# Recognition of GltC by a helical minibinder

The surface that this binder covers on GltC, an HTH-type transcriptional regulator from Sporomusa, consists of one face of a helix, its neighbouring loops and portions of strand. It mixes nonpolar side chains with charged groups and accessible backbone. The binder, 75 residues long, meets it with its first and third helices. All structures and outcomes here are predictions, with no experimental measurements behind them.

Target sequence: MEIQLLREFTCLAEHLNFSTAAKQLFIAQPVLSRHIADLEYALGVQLFARNKQSVQLTPIGAVVLAEAKTILAHYDEGIKKIQLAIAGFAGQLKIGFLGAPVKNFFPELISRFRSTYPNVDLHLNQLNLGSLTHALKRGDIDIGFTLSFDLSKLTGYCWQTLYSESLAVVLRHDHPAASQHKISLAALSQENFILLSPEESPGLHNQIIDLCTANGFFPKLAKLSAFPENALLMVESAIGVAILPRHIQVYASPELRFLDIDGGGTGFDVVVIWGEVHANPAVPLFLKELENLQIENRNG

Starting binder: MLSASEAAEELAERLLEARKRVEDAGGDSELADEALAELFEFIVEVLKAFPDDPDLIEYARGDFSHIVERYEERR

Folding the sequences together gives this model.
């Protein structure tokens, strides 16, 4: 009896619909039906009762379901332990992240992962957009927490949105517009802009340019900044205004104001990204803990 | 002769104009190439006039590359 038959059985028991379960399992419905019949024959029992309109679990099917879930849980845990043992010293996991986007959940995530997998050596490396992409490509990190810019240019990687966020205008408290909650970018067309380096953050730089040109102007350069934290300092120093991810506000002094931008085109996602091929067996374990944390709704 | 600040302002105007001309050219590669060539010539002049301004150089190069990339994606 193959472990896959138990997986197919539990999936069908969850959905009580052969078509739905077969779709979830990525197999043809006739294949699923045959596999369920094979399992019933092997066990000598009928697990499901069917009529013209429904699929129901039999009383003995319910007992088998409880045991199948227990068997699958032990099997999956055993496989993960074997993968970690095969990795040997690769019981380390290298995580690259941007500081601000993860601040609200990272301490809890890391604490829970360390409690669950105390033998995995975690290496945490705070990076910037450009350096994170390079580290991922070089294999210097296994998992990245980054923004949704330039992801389409990465082949061989998977990614998942954690939450969505928006760009905001950043200016000094004594700027004429500082009392506003929202601003039209056209009102800033004559300002001197602090822009993020196109070499360090090409996708983010380009989104800012596209947003400005959609509002009828190209932002006049006052200064480039390689890092959002330096851009905050430059705004505070009255060098110019900036358009930055709102999450950087966690580093801002009280002298700064963050204004929402009227119109569309300001959005982006905070994502987790990893290699499509799991060379490090700790990656799927970490992603499971991340999923269990149930990060919801972007804080603006 | 322009100051660095005046060059940045003129460059922003030229970048905006070139983006519009490339977009308006649609599939007409001759019109798009003409707009890009004119922008490139101006950028070369800026780079010669301000060889020691790394921000201006990176701005000009990065945003020229962005316009070229958008044009090539549409072809």
């Amino acid at each position: 009896m193959e472990i896959q038959l138990l997986r197919e059985f539990t999936c069908l028991a969850e959905h009580l619909n052969f078509s739905t379960a077969a779709k979830q399992l990525f197999i043809a419905q006739p294949v699923l039906s045959r596999h369920i019949a094979d399992l019933e024959y092997a066990l000598g029992v009928q697990l499901f009762a069917r009529n013209k309109q429904s699929v129901q679990l039999t009383p003995i099917g319910a007992v088998v379901l409880a045991e199948a879930k227990t068997i699958l849980a032990h099997y999956d845990e055993g496989i993960k332990k074997i993968q970690l043992a095969i990795a040997g010293f690769a019981g380390q996991l290298k995580i690259g992240f941007l500081g601000a986007p993860v601040k609200n959940f990272f301490p809890e995530l890391i604490s829970r992962f360390r409690s669950t997998y105390p033998n995995v050596d975690l290496h945490l490396n705070q990076l910037n957009l450009g350096s994170l992409t390079h580290a991922l490509k070089r294999g210097d990190i296994d998992i990245g927490f980054t923004l949704s810019f330039d992801l389409s240019k990465l082949t061989g990687y998977c990614w998942q949105t954690l939450y969505s966020e928006s760009l905001a205008v950043v200016l000094r408290h004594d700027h004429p517009a500082a009392s506003q909650h929202k601003i039209s970018l056209a009102a800033l067309s004559q300002e001197n802009f602090i822009l993020l380096s196109p070499e360090e953050s090409p996708g983010l730089h380009n989104q800012i340019i596209d947003l400005c040109t959609a509002n009828g102007f190209f932002p006049k350069l006052a200064k480039l900044s390689a890092f959002p934290e330096n851009a905050l300092l430059m705004v505070e120093s009255a060098i110019g205004v900036a358009i930055l991810p709102r999450h950087i506000q966690v580093y801002a002094s009280p002298e700064l104001r963050f204004l929402d931008i009227d119109g569309g085109g300001t959005g982006f996602d905070v994502v987790v990204i990893w290699g499509e091929v799991h060379a490090n067996p700790a990656v799927p374990l970490f992603l499971k803990e991340l999923e269990n944390l149930q990060i919801e709704n972007r804080n603006g | 002769m322009l100051s660095a600040s005046e060059a940045a302002e003129e460059l922003a105007e030229r970048l905006l104009e070139a983006r519009k001309r490339v977009e308006d050219a649609g599939g007409d590669s001759e019109l798009a190439d003409e707009a890009l060539a004119e922008l490139f010539e101006f950028i070369v002049e800026v780079l010669k006039a301000f060889p020691d301004d790394p921000d201006l150089i990176e701005y000009a190069r990065g945003d020229f590359s962005h316009i070229v990339e958008r044009y090539e994606e549409r072809r």

Residues numbered up to 75 in this account belong to the binder, and higher numbers to the target. Each trial is compared with the reference, the best design up to that point.

## The loop around target Phe218

Trial 1 combines Glu9Gln with Leu16Tyr, and predicted affinity is lower. In the starting design, both positions lie on helix 1: Glu9 rests against target Lys220, and Leu16 against Thr213 and Phe217. The variant cannot be placed reliably on the target, so its contacts are unknown and neither change can be singled out.

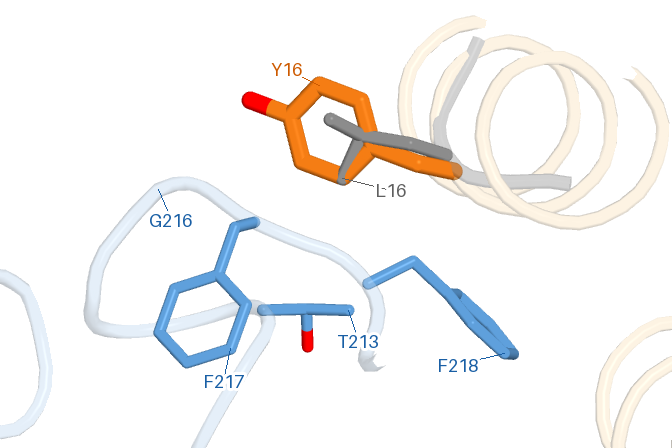
Leu16Tyr is overlaid on the reference pose beside target Thr213, Gly216, Phe217 and Phe218, with the old side chain gray, the new one orange and target residues blue. Here and below, any dashes link polar atoms that lie close in one sampled model; the text goes by what most predictions agree on, which may be fewer bonds.

Trial 2, Ala12Asn with Tyr59Asp, gives a far poorer predicted binder. Ala12 on helix 1 and Tyr59 on helix 3 both touch target Phe218 in the reference. The tyrosine also covers Leu195 and Leu221 and hydrogen-bonds to the backbone of Pro219. No dependable pose emerges, plausibly because the new polar groups would have to shed water against a nonpolar surface.

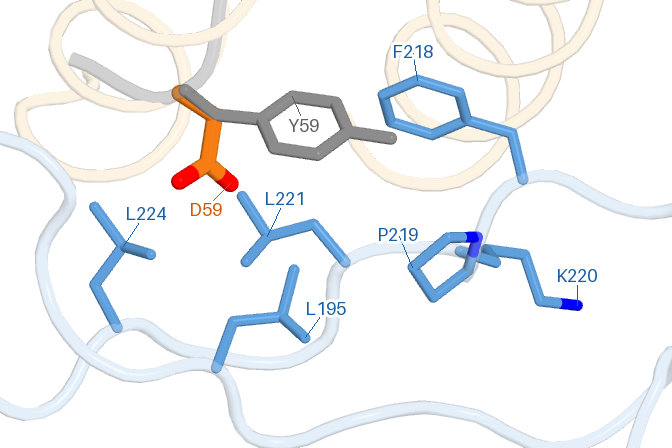
Tyr59Asp is overlaid on the reference pose near target Leu195, Phe218, Pro219 and Leu221.

With Leu16Phe and His66Arg in trial 3, the modelled interface improves. Phe16 retains the leucine's contacts with target Thr213 and Phe217 and extends to Gly216 and Phe218. On helix 3, Arg66 keeps the histidine's packing and hydrogen bond with Asn206 but loses the hydrogen bond to Asp210. The ring's broader coverage of the loop is a likely explanation, although the changes are not tested apart. Both enter the reference.

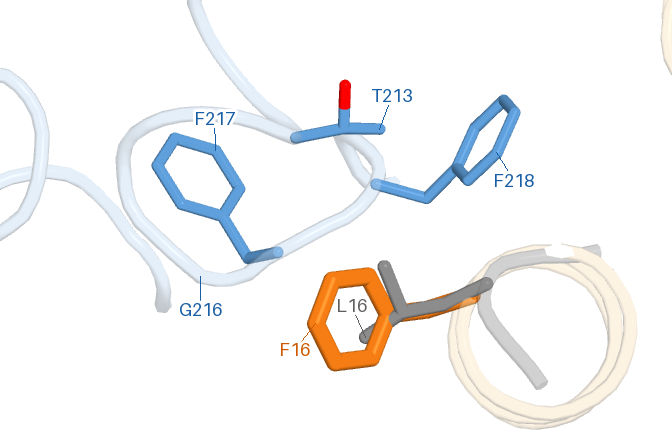
Leu16Phe is shown with target Thr213, Gly216, Phe217 and Phe218.

## Around target His205, Pro198 and Lys220

Trial 4 introduces Ser5Thr and Asp63Phe and ranks far lower. In the reference, Ser5 on helix 1 only grazes target Lys220, whereas Asp63 on helix 3 hydrogen-bonds to His205 and lies against Phe218. The variant's placement is uncertain, but a phenyl ring cannot supply that hydrogen bond and may crowd the site.

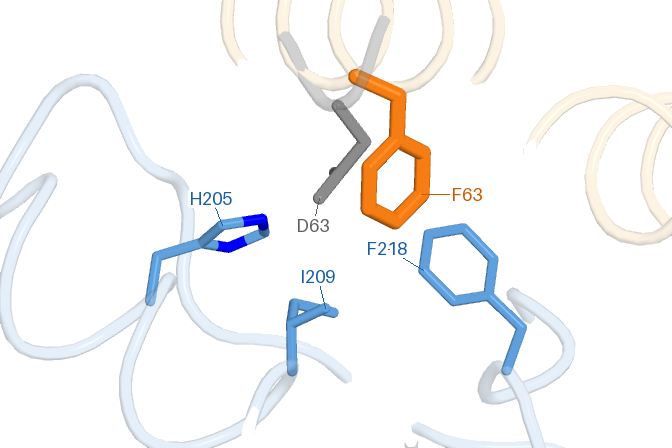
Asp63Phe is shown with target His205, Ile209 and Phe218.

In trial 5, the pairing of Glu9Asp and Glu58Arg is predicted to be severely damaging. Glu58, on helix 3, contacts target Pro198, Glu199 and Leu224, with hydrogen bonds to Ser197 and the Glu199 backbone. Arginine might be expected to relieve the repulsion between the two glutamates, yet no reliable complex results. It may fit this loop poorly, or the shorter Asp9 may serve Lys220 less well.

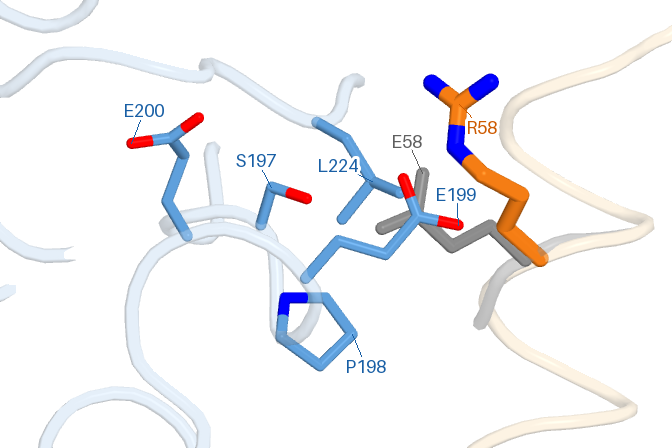
Glu58Arg is shown with target Ser197, Pro198, Glu199, Glu200 and Leu224.

Trial 6 makes the changes Ser5Asp and Gly62Ala, and predicted affinity is higher. Asp5 turns a marginal contact with target Lys220 into a salt bridge. Ala62 lays a methyl group against Pro198, where glycine has no lasting contact, and alanine also generally favours a helix. Either change could contribute, and both are carried forward.

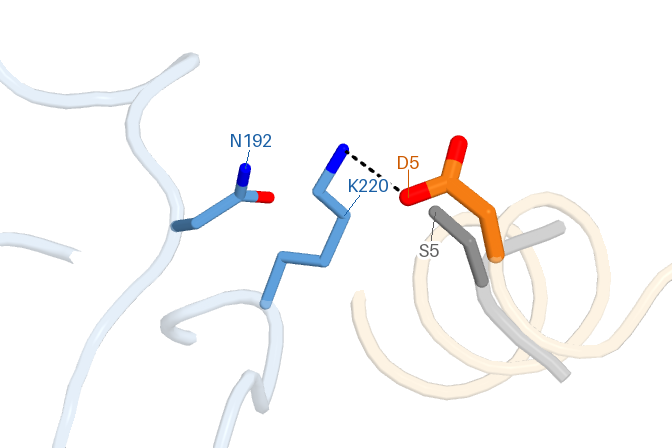
Ser5Asp is shown with target Asn192 and Lys220.

## The nonpolar patch and its borders

After Ser3Thr and Tyr59Phe in trial 7, the ranking is essentially unchanged. Position 3, in a loop, makes no persistent target contact with either side chain. Phe59 still covers target Leu195, His205, Phe218 and Leu221, but gives up the tyrosine's contact with Ile209 and its hydrogen bond to the Pro219 backbone. The ring appears to do much of the work in this setting. The reference stays as it is.

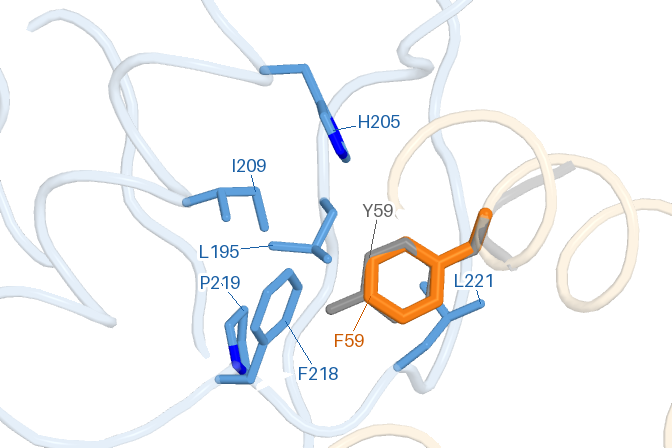
Tyr59Phe is shown with target Leu195, His205, Ile209, Phe218, Pro219 and Leu221.

Trial 8 joins Leu15Met to Glu58Leu, and the modelled interface deteriorates sharply. Leu15, on helix 1, sits against target Phe218 in the reference. Methionine is more flexible there, while leucine at 58 cannot reproduce the glutamate's hydrogen bonds to Ser197 and Glu199. Without a trustworthy pose, this trial alone cannot show which matters.

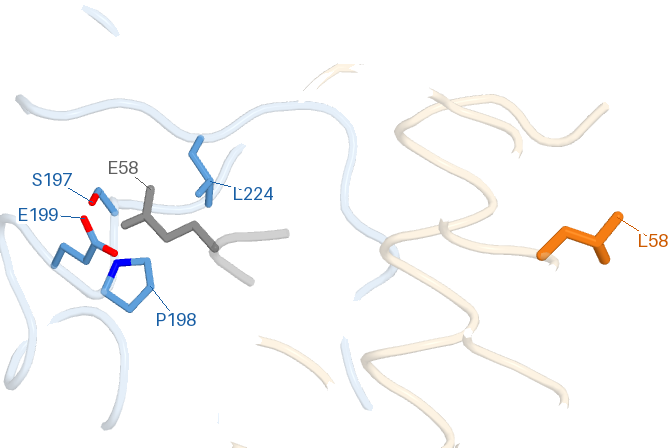
Glu58Leu is overlaid on the reference pose beside target Ser197, Pro198, Glu199 and Leu224.

Ala8Ile and Leu56Gln, in trial 9, yield a much poorer predicted binder. Ala8 on helix 1 lightly brushes target Lys220 and Leu221, and Leu56 on helix 3 just reaches Leu221. Such slight contacts do not explain the loss, and the variant has no well-defined placement. Added bulk at 8 or polarity at 56 might disturb the binder's own packing.

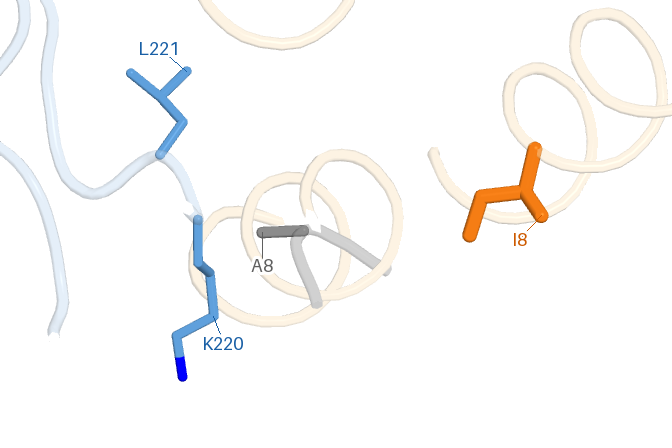
Ala8Ile is overlaid on the reference pose near target Lys220 and Leu221.

Trial 10 pairs Leu15Met with Ile67His and ranks far below the reference. Methionine touches target Phe218 as leucine does, and position 67 on helix 3 has no stable target contact before or after. Elsewhere, binder Asp55 gains packing against Lys223, while Asp5 loses its salt bridge to Lys220. The contacts at the changed positions leave the drop unexplained. Its recurrence in trials 8 and 10 casts suspicion on Leu15Met, though that change is never isolated.

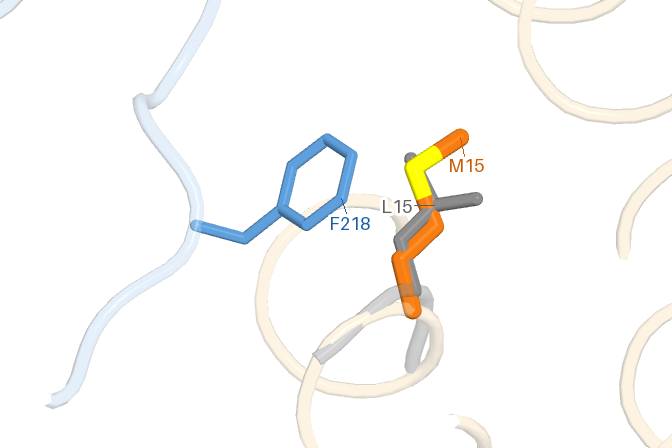
Leu15Met is shown with target Phe218.

## The surface beneath binder helix 3

In trial 11, Glu58Leu together with Asp63Asn is predicted to be advantageous. Leu58 keeps the packing against target Pro198, Glu199 and Leu224, losing the glutamate's hydrogen bonds but also its like charge beside Glu199. Asn63 preserves both the hydrogen bond to His205 and the contact with Phe218. Shedding negative charge near an acidic loop may outweigh the lost bonds. Both changes join the reference, and the result suggests that Leu58 alone does not account for trial 8.

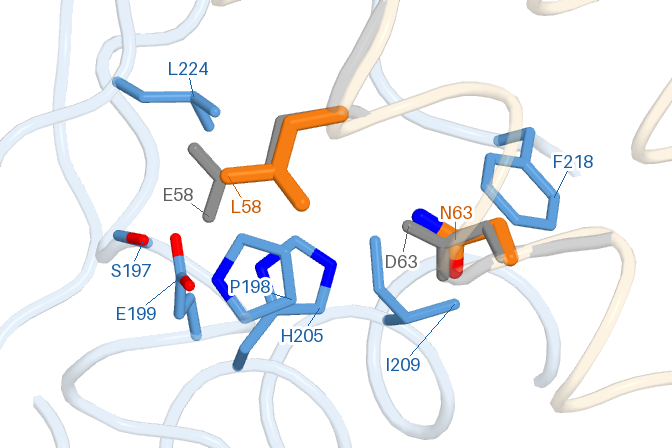
Glu58Leu and Asp63Asn are shown with target Ser197, Pro198, Glu199, His205, Phe218 and Leu224.

Trial 12 applies Ser3Thr and Tyr59Phe to this reference, and predicted affinity is lower. Position 3 again has no lasting target contact, and Phe59 again loses target Ile209 and the hydrogen bond to Pro219. A pair tolerated in trial 7 thus carries a cost in a different background, for reasons these contacts do not reveal.

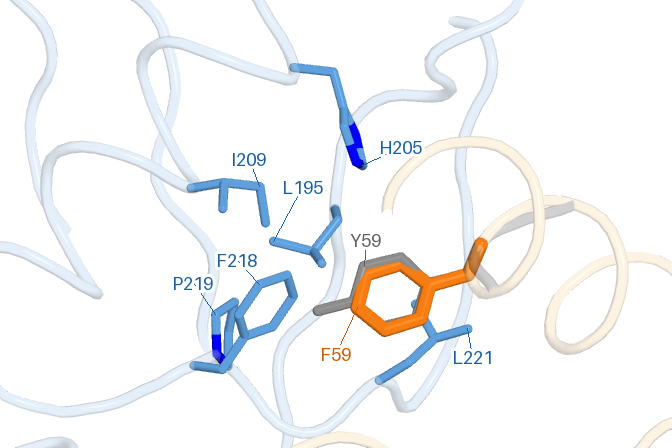
Tyr59Phe is shown among target Leu195, His205, Ile209, Phe218, Pro219 and Leu221.

## Along binder helix 1 to the amino terminus

With Phe16Asp and Arg19Ser in trial 13, the modelled interface deteriorates. Asp16 touches only target Phe218, losing the ring's contacts with Thr213, Gly216 and Phe217. Ser19 replaces neither the arginine's salt bridge to Asp210 nor its hydrogen bond and packing with Thr213. Binder Glu9 gains a salt bridge to Lys220 and Arg66 a contact with Ile209, but these apparently do not compensate for the shortened side chains.

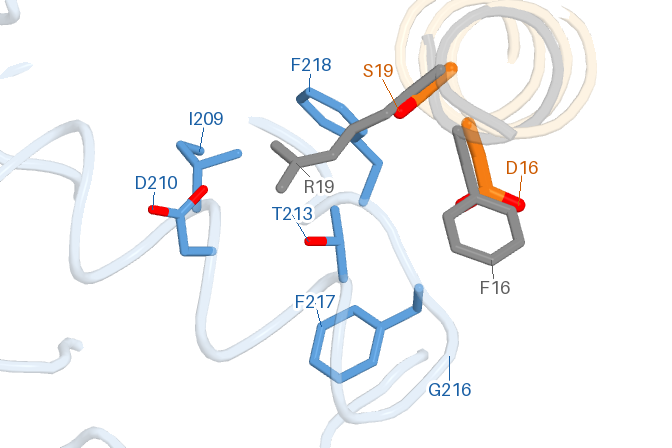
Phe16Asp and Arg19Ser are shown with target Asp210, Thr213, Gly216, Phe217 and Phe218.

Trial 14, Glu9Asp with Tyr59Phe, ranks lower. Asp9 still lies against target Lys220, but the salt bridge from binder Asp5 to that lysine disappears. Phe59 once more lacks the Ile209 contact and the bond to Pro219. Either set of losses could be responsible.

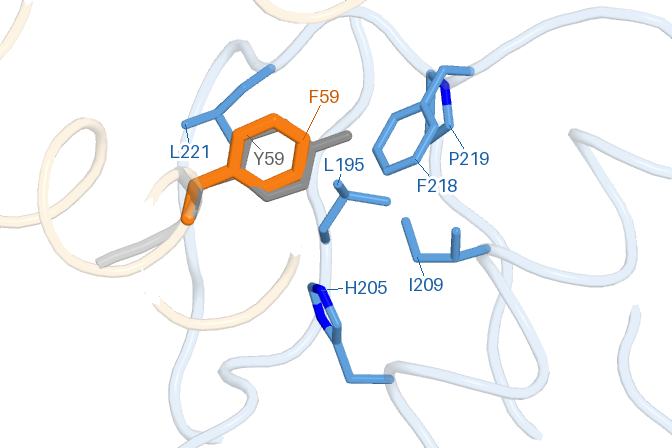
Tyr59Phe is shown beside target Leu195, His205, Ile209, Phe218, Pro219 and Leu221.

Trial 15 combines Ser3Thr and Ala4Asn, and predicted affinity is much lower. Neither original residue maintains a target contact, and the variant cannot be positioned with confidence, so contacts offer no explanation. Asparagine, a weaker helix former than alanine, may unsettle the start of helix 1.

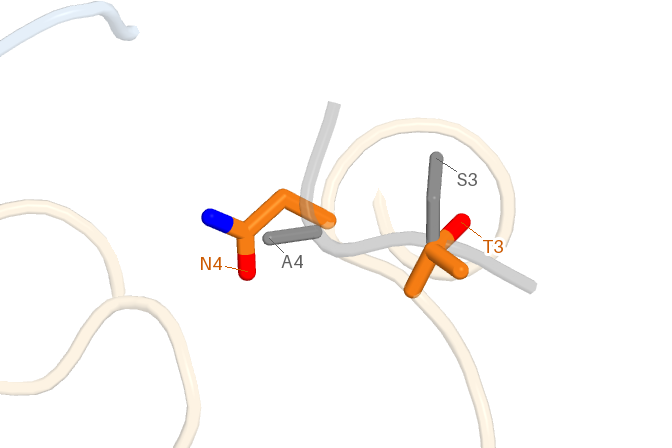
Ser3Thr and Ala4Asn are overlaid on the reference pose, with no target residue near enough to draw.

## The interface as a whole

The best design is that of trial 11, which carries Ser5Asp, Leu16Phe, Glu58Leu, Gly62Ala, Asp63Asn and His66Arg. It is a far better predicted binder than the starting design, and its interface is modelled with confidence.

Final binder: MLSADEAAEELAERLFEARKRVEDAGGDSELADEALAELFEFIVEVLKAFPDDPDLILYARANFSRIVERYEERR

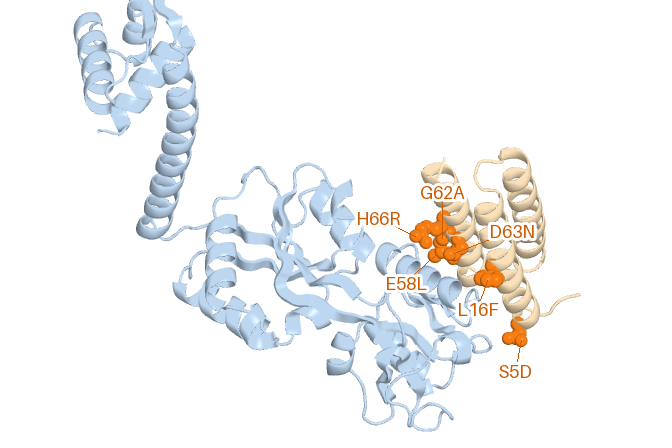
The final complex is shown with the target pale blue, the binder pale orange and the side chains that differ from the start as orange spheres.

The predictions favour a nonpolar cover over target Phe218 and its neighbours, built from binder Ala12, Leu15, Phe16 and Tyr59, with the tyrosine also bonding to the Pro219 backbone. Near target Pro198 they favour uncharged packing from Leu58 and Ala62, and at position 63 a compact hydrogen-bonding partner for His205, such as asparagine. Complementary charges surround this centre in the final model: binder Asp5 pairs with Lys220, Asp55 with Lys223, and both Arg19 and Arg66 with Asp210.

Because every change comes with a partner, the cautions for individual positions remain inferences. The predictions disfavour designs with small polar residues at binder positions 12, 16 or 59, a short side chain at 19, arginine at 58 or a bulky ring at 63. They also favour keeping Glu9, Leu15 and Tyr59 over close chemical relatives, and treating Ala4, Ala8, Leu56 and Ile67 with care despite their scant contact with the target.